Substitutions in a nanobody against a chagasin domain protein

A tryptophan in a helical stretch of the target was the landmark of this site, with a glutamate next to it and an arginine and a pair of threonines nearby. The target was the proteinase inhibitor I42 chagasin domain-containing protein from Candidatus Accumulibacter, possibly just one domain of it, and the binder was a 118-residue nanobody. Every structure and effect described here came from computer prediction, and none was confirmed by experiment.

Target sequence: MLLCAALASGPGSAAAETAPGKLAEMTKGHSVTETILTRADSGSTVDLRVGERLLVRLEESPTTGFAWTREGGNDALVEQDSDFAPASAGLGGGGLRSFLFMAEKAGVVQLRLRLWRTWEGDSSIVEVFTATARIHAK

Starting nanobody: QVKLEESGGGLVQAGGSLRLSCAASGRTFSSLSMGWFRQTPGKERELVAAISSSGGGTHYADSVKGRFTISRDNAKSTVYLQMNSLKPEDTAVYYCAAFEPYRIFGYWGPGTQVTVSS

Predicted complex (target, then binder):
Amino acid sequence: MLLCAALASGPGSAAAETAPGKLAEMTKGHSVTETILTRADSGSTVDLRVGERLLVRLEESPTTGFAWTREGGNDALVEQDSDFAPASAGLGGGGLRSFLFMAEKAGVVQLRLRLWRTWEGDSSIVEVFTATARIHAK
Amino acid sequence: QVKLEESGGGLVQAGGSLRLSCAASGRTFSSLSMGWFRQTPGKERELVAAISSSGGGTHYADSVKGRFTISRDNAKSTVYLQMNSLKPEDTAVYYCAAFEPYRIFGYWGPGTQVTVSS
Repeated sequence: MLLCAALASGPGSAAAETAPGKLAEMTKGHSVTETILTRADSGSTVDLRVGERLLVRLEESPTTGFAWTREGGNDALVEQDSDFAPASAGLGGGGLRSFLFMAEKAGVVQLRLRLWRTWEGDSSIVEVFTATARIHAK
Repeated sequence: QVKLEESGGGLVQAGGSLRLSCAASGRTFSSLSMGWFRQTPGKERELVAAISSSGGGTHYADSVKGRFTISRDNAKSTVYLQMNSLKPEDTAVYYCAAFEPYRIFGYWGPGTQVTVSS
């Protein structure tokens, strides 16, 4: 089973720290721009340049056993990290799963994430997030 | 409709072992997938290990791979967590959970304390 996305969020990176912060938009000669997608953006197309990051934030309730993981992967849009930030309201244990991707090669990439209990197999998939990333050379 | 009860928690020295058990009653155990979660004060409950209803599928958190083993005995309606090479970081309340296929919410036991001293 694929464990990498869910396990990459390891407890040590305790993602409560990821909440803030609009990142700086552009730095001359280096891209620090971050495109942010949420559930409402599923099915969309985004344009990135090599060196730019894509952040995907999706609702997750870990005590249900359901977790988001990436289906597949490639060397053009590379998963860098995955963190979970609980909702501070303390209602029912939900929160946001964040995936951080880096655009590393030009091309067109299909990003597919699925919400499931990995130990129950594909029949447990209850939701899919998709996006098309058009990655341009620097 | 499913009642779960954990046992086997306690105090153990770092490097030691414990085996947790979770007895299920009420509903047919063999149709449920089972999991162990843990929680330390001030933190969210985290999934530690899970096992499919047949026992053929398993999942482990990275922090416990190679040290913990989940297993189940459908004849005894019991799921187990063998915990080896315990570390102080493993100190938590451990909860047993049961999940029906296609259902979002699971059933939970009251939890058992595991304390690993250095």

Numbering runs sequentially along each chain, not by an antibody scheme. Initially, the target's W119 lay against binder residues L47, A50, H59 and F99, while the target's T63 met F37, R45 and W108 of the binder framework. All substitutions were in the binder, and each design was made from the best one so far, called the parent sequence.

1. S33→M/Y102→F changed a CDR1 serine that hydrogen-bonded to the target's W119 and E120, and a CDR3 tyrosine that grazed the target's S123. The variant's predicted affinity, compared with that of the parent sequence, was far lower. No reliable pose emerged, so new contacts could not be read. Losing the serine hydroxyl was a plausible cause, though the two substitutions were not separated.

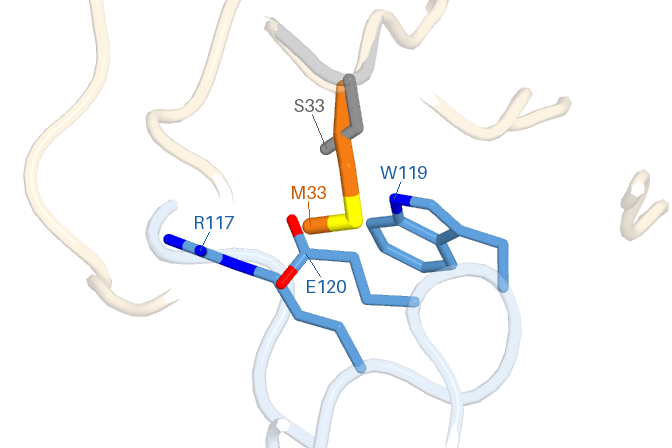
S33→M laid onto the parent pose, with the old side chain in gray, the new one in orange and target residues R117, W119 and E120 in blue. Each close-up shows one of several predicted models, with close polar atoms joined by dashes; some don't hold up in repeat predictions, and the text doesn't count them.

2. S33→N/F105→W replaced the same serine, along with a CDR3 phenylalanine that had no consistent target contact. Under these substitutions, modelled affinity moved sharply downward, and the binder could not be placed with confidence. Asparagine can form hydrogen bonds, so polarity alone may not have been enough at position 33, unless the bulkier W105 disturbed the loop.

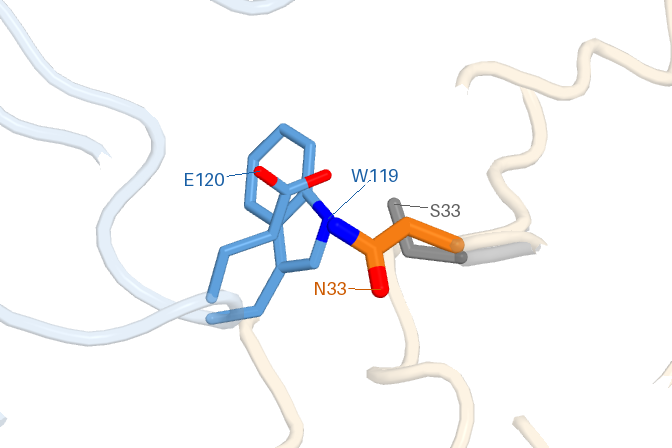
S33→N laid onto the parent pose, beside target W119 and E120.

3. In S52→I/F99→S, the original S52 in CDR2 only brushed the target's W119, whereas F99 in CDR3 rested against target T64, G65, R117 and W119. This binder was predicted to be a much weaker hit than the parent sequence, and its placement was uncertain. F99 had bridged two segments of the target, and serine probably left a hollow between them, although I52 may also have contributed.

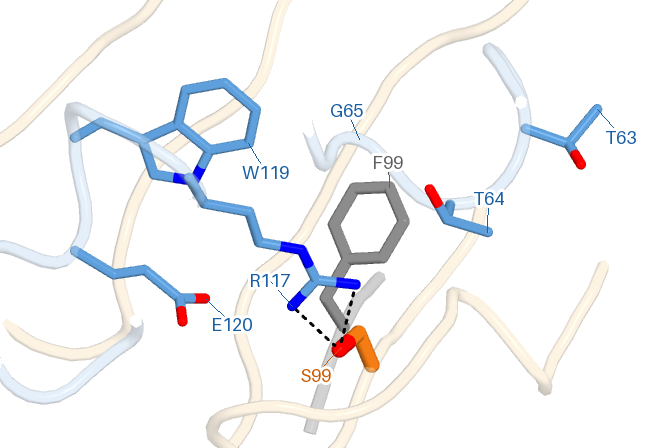
F99→S among target T63, T64, G65, R117, W119 and E120.

4. A50→Y/T58→I altered two CDR2 residues, with A50 sitting directly against the target's W119 and T58 just reaching it. The variant was predicted to perform far worse than the parent sequence and gave no dependable pose. A tyrosine in place of a methyl group might have taken up the space that the tryptophan needed.

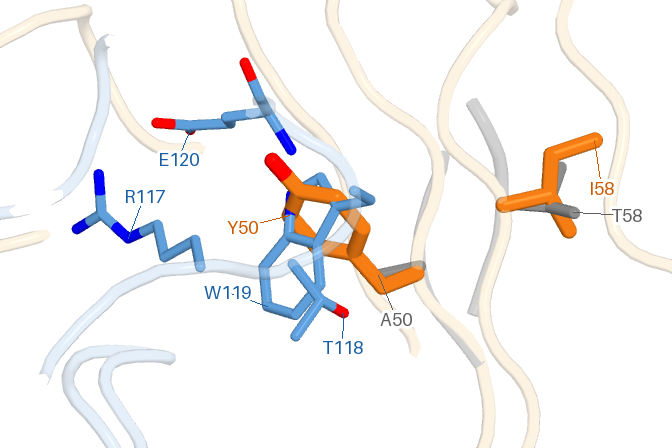
A50→Y/T58→I laid onto the parent pose, with target R117, T118, W119 and E120.

5. A50→L/F99→V enlarged one neighbor of the target's W119 and shrank another, which had also covered target T64, G65 and R117. Against the parent sequence, its computed binding was judged far worse. The binding mode was unresolved, but both replacements were hydrophobic, which suggested that shape mattered here beyond greasiness.

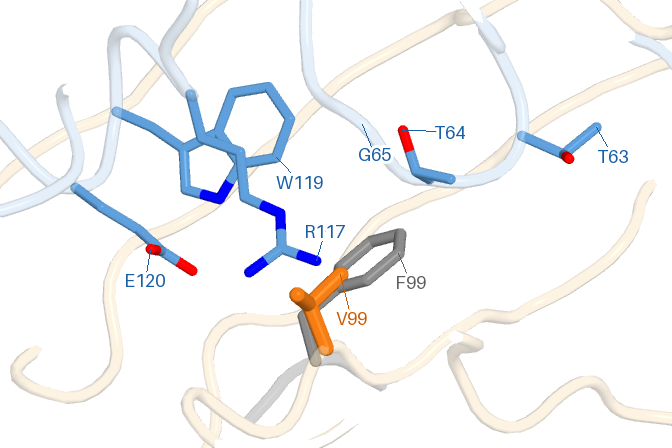
F99→V laid onto the parent pose, near target T64, G65, R117 and W119.

6. S33→F/F99→W put larger aromatics in place of the serine bonded to target W119 and E120 and the phenylalanine lying between target T64 and W119. Predicted affinity was far below that of the parent sequence, with no trustworthy pose. Crowding around the target tryptophan and loss of the serine's hydrogen bonds were both reasonable explanations.

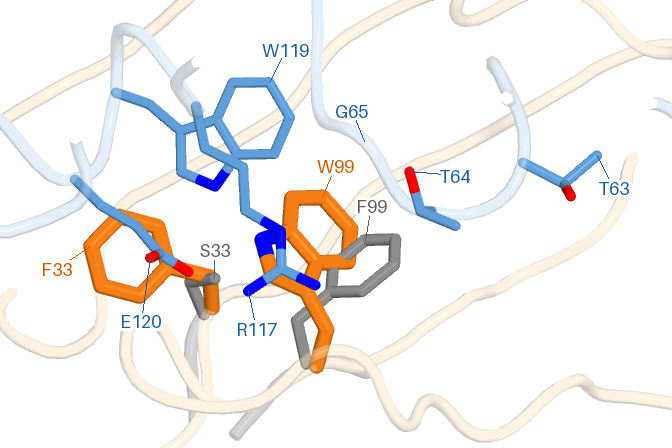
S33→F/F99→W laid onto the parent pose, near target T64, R117, W119 and E120.

7. A50→M/E100→D lengthened the alanine against the target's W119 and shortened a CDR3 glutamate whose backbone hydrogen-bonded to the target's R117. Under this pair, expected affinity fell steeply, and no convincing complex formed. Aspartate retains the backbone groups, so suspicion fell more on methionine. Every larger residue tried at position 50 had fared badly, though always with a second substitution present.

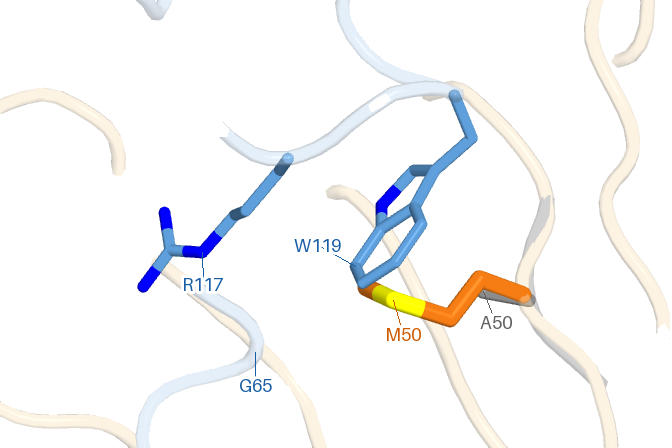
A50→M laid onto the parent pose, with target G65, R117 and W119.

8. S54→N/I104→Y changed a CDR2 serine without a lasting target contact and a CDR3 isoleucine that leaned on target T64 and hydrogen-bonded through its backbone to target R117. This binder was a stronger predicted hit and became the parent sequence, with both substitutions carried forward. Y104 traded the old contacts for packing against the target's F66 and V126, while N54 still made no steady contact. The gain most likely came from the ring reaching that hydrophobic patch, though it was not tested alone.

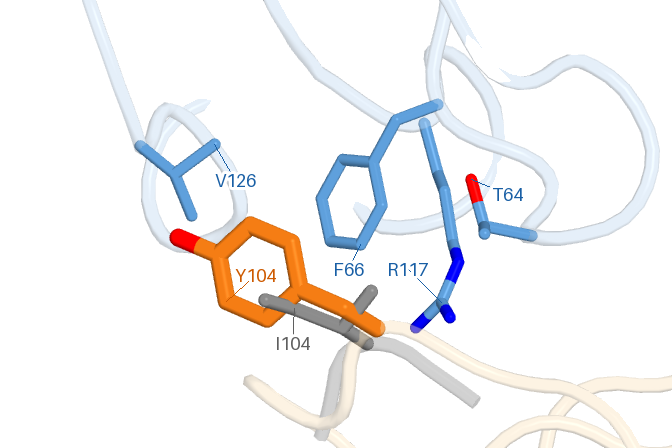
I104→Y with target T64, F66, R117 and V126.

9. F99→L/Y104→E removed two rings, one against target T64, G65, R117 and W119 and the other against target F66 and V126. In the prediction, the variant performed far worse than the parent sequence. L99 held on to W119 alone and E104 merely skimmed target T64, although binder F37 picked up packing against target T63. Leucine apparently could not span the site, and a carboxylate was probably a poor match for the hydrophobic patch.

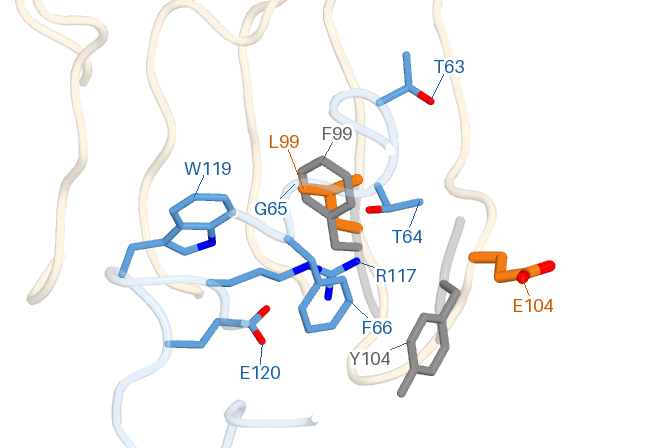
F99→L/Y104→E near target T64, G65, F66, R117 and W119.

10. I51→V/Y104→H trimmed a CDR2 residue at the fringe of the target's W119 and swapped the ring lying on target F66 and V126. Its computed binding was judged about equivalent to that of the parent sequence, and neither substitution was kept. V51 remained marginal, and H104 covered the same patch as tyrosine. A flat ring therefore seemed more important there than the tyrosine hydroxyl.

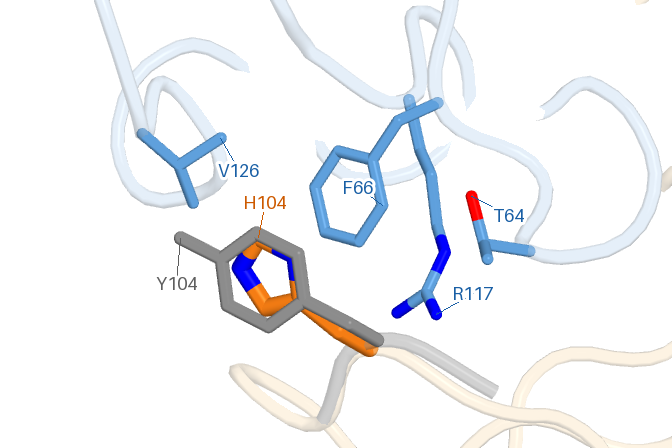
Y104→H with target T64, F66, R117 and V126.

11. S33→T/Y102→W added a methyl group to the serine bonded to target W119 and E120, and enlarged a tyrosine in light contact with target R117 and S123. The variant's modelled affinity was far lower than that of the parent sequence, and its pose was unreliable. Threonine keeps a hydroxyl, so its branch may have been too bulky for the spot, but W102 could have shared the blame.

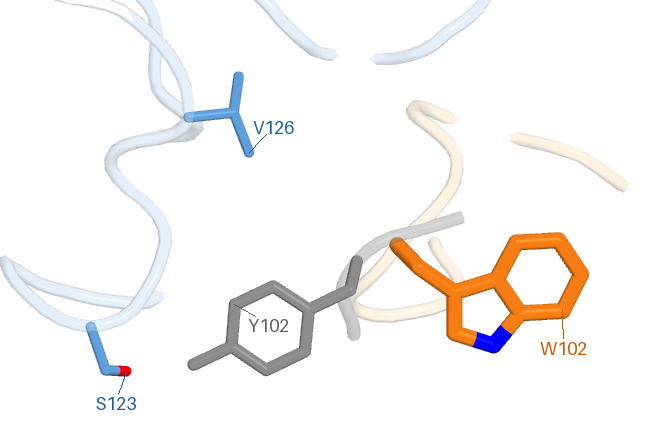
Y102→W laid onto the parent pose, beside target S123 and V126.

12. S52→L/G106→N replaced two small residues, with S52 grazing the target's W119 and G106 in CDR3 grazing the target's T63. Under these substitutions, predicted affinity moved a long way down. L52 pressed against target E120, and N106 hydrogen-bonded to the backbone of target T63. Binder F37 also gained contact with that threonine, while binder E44 left target P86. Leucine against a charged group may have cost more than the new bond returned, or asparagine may have fitted awkwardly.

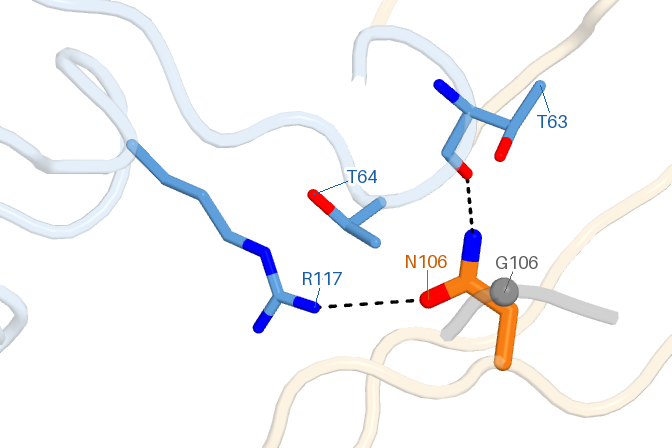
G106→N with target T63, T64 and R117.

13. G57→S/Y102→W changed a CDR2 glycine at the edge of target W119 and the tyrosine that brushed target R117 and S123. This binder was predicted to be a weaker hit than the parent sequence. S57 only just reached target T118 and W119, W102 grazed target S123, and binder Y104 lost its packing against target V126. The larger ring may have nudged CDR3 off that patch. The drop was milder than in design 11, which also carried W102, hinting that T33 had done harm there.

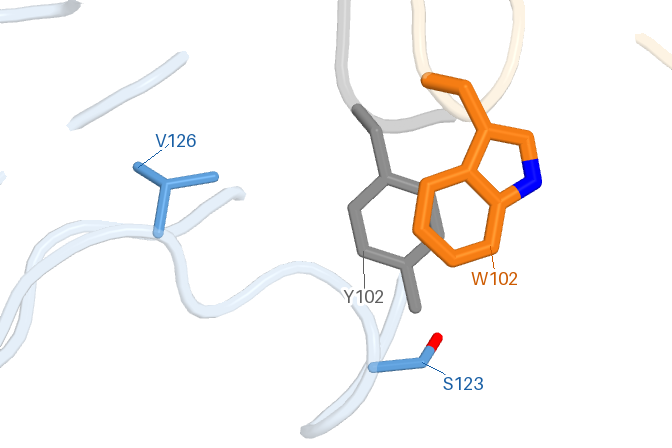
Y102→W beside target S123 and V126.

14. I51→V/G106→S involved two residues with only faint contacts, to the target's W119 and T63 respectively. The variant was predicted to perform better than the parent sequence and replaced it, with both substitutions kept. S106 hydrogen-bonded to the backbone of target T63 and binder F37 settled against that residue, although binder H59 lost its hydrogen bond to target T118. V51 stayed peripheral and had brought no evident gain in design 10, making serine the likelier contributor. N106 had bonded to the same backbone in design 12, so the smaller side chain or the absence of L52 presumably mattered too.

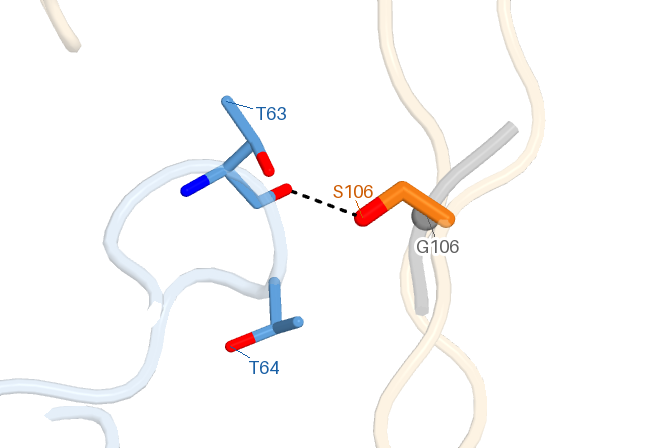
G106→S beside target T63 and T64.

15. S52→M/H59→Y enlarged two CDR2 residues, a serine that skimmed the target's W119 and a histidine that rested on it. Against the parent sequence, its computed binding was judged far worse. Y59 still lay on that tryptophan and M52 lightly touched it and target E120, but the pose shifted and binder Y102 lost its packing against target S123. Extra bulk in CDR2 may have displaced the binder, in line with the poor results of the other designs that enlarged position 52.

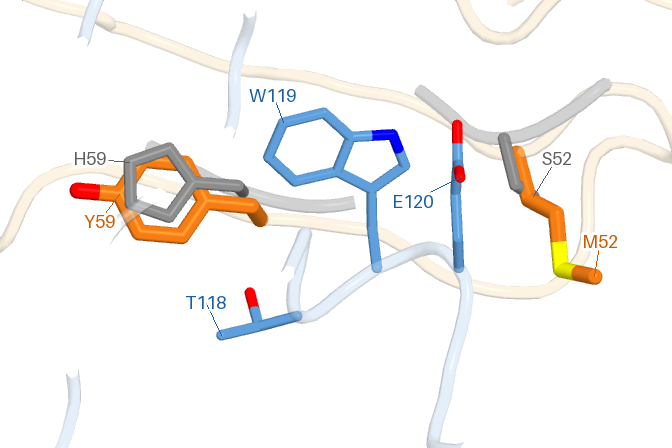
S52→M/H59→Y with target T118, W119 and E120.

The best overall was design 14, which carried I51→V/S54→N/I104→Y/G106→S. Its predicted binding was far better than that of the starting nanobody, and its interface was modelled with moderate confidence.

Final nanobody: QVKLEESGGGLVQAGGSLRLSCAASGRTFSSLSMGWFRQTPGKERELVAAVSSNGGGTHYADSVKGRFTISRDNAKSTVYLQMNSLKPEDTAVYYCAAFEPYRYFSYWGPGTQVTVSS

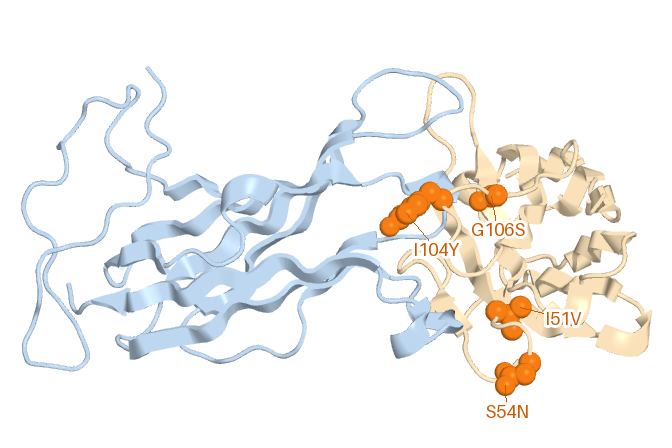
The final complex, with the target in pale blue, the binder in pale orange and the side chains that differ from the start as orange spheres.

For this target, the predictions favored keeping the close fit around its W119. On the binder, that meant a serine at 33 to hydrogen-bond to target W119 and E120, an alanine at 50, L47 and H59 alongside, and a phenylalanine at 99 reaching across to target T64, G65 and R117. In the best design, the backbone of binder E100 and R103 also held target R117, binder Y102 met target S123, and framework residues F37, W108 and E44 covered target T63 and P86.

The predicted gains appeared to lie in CDR3, with a ring at 104, tyrosine or histidine, over target F66 and V126, and a small hydrogen-bonding side chain at 106 for the backbone of target T63. The predictions disfavored designs with larger residues at 33, 50 or 52, any tested replacement of F99, tryptophan at 102 or glutamate at 104. Because the substitutions always came in pairs, each of these single-position preferences remained an inference.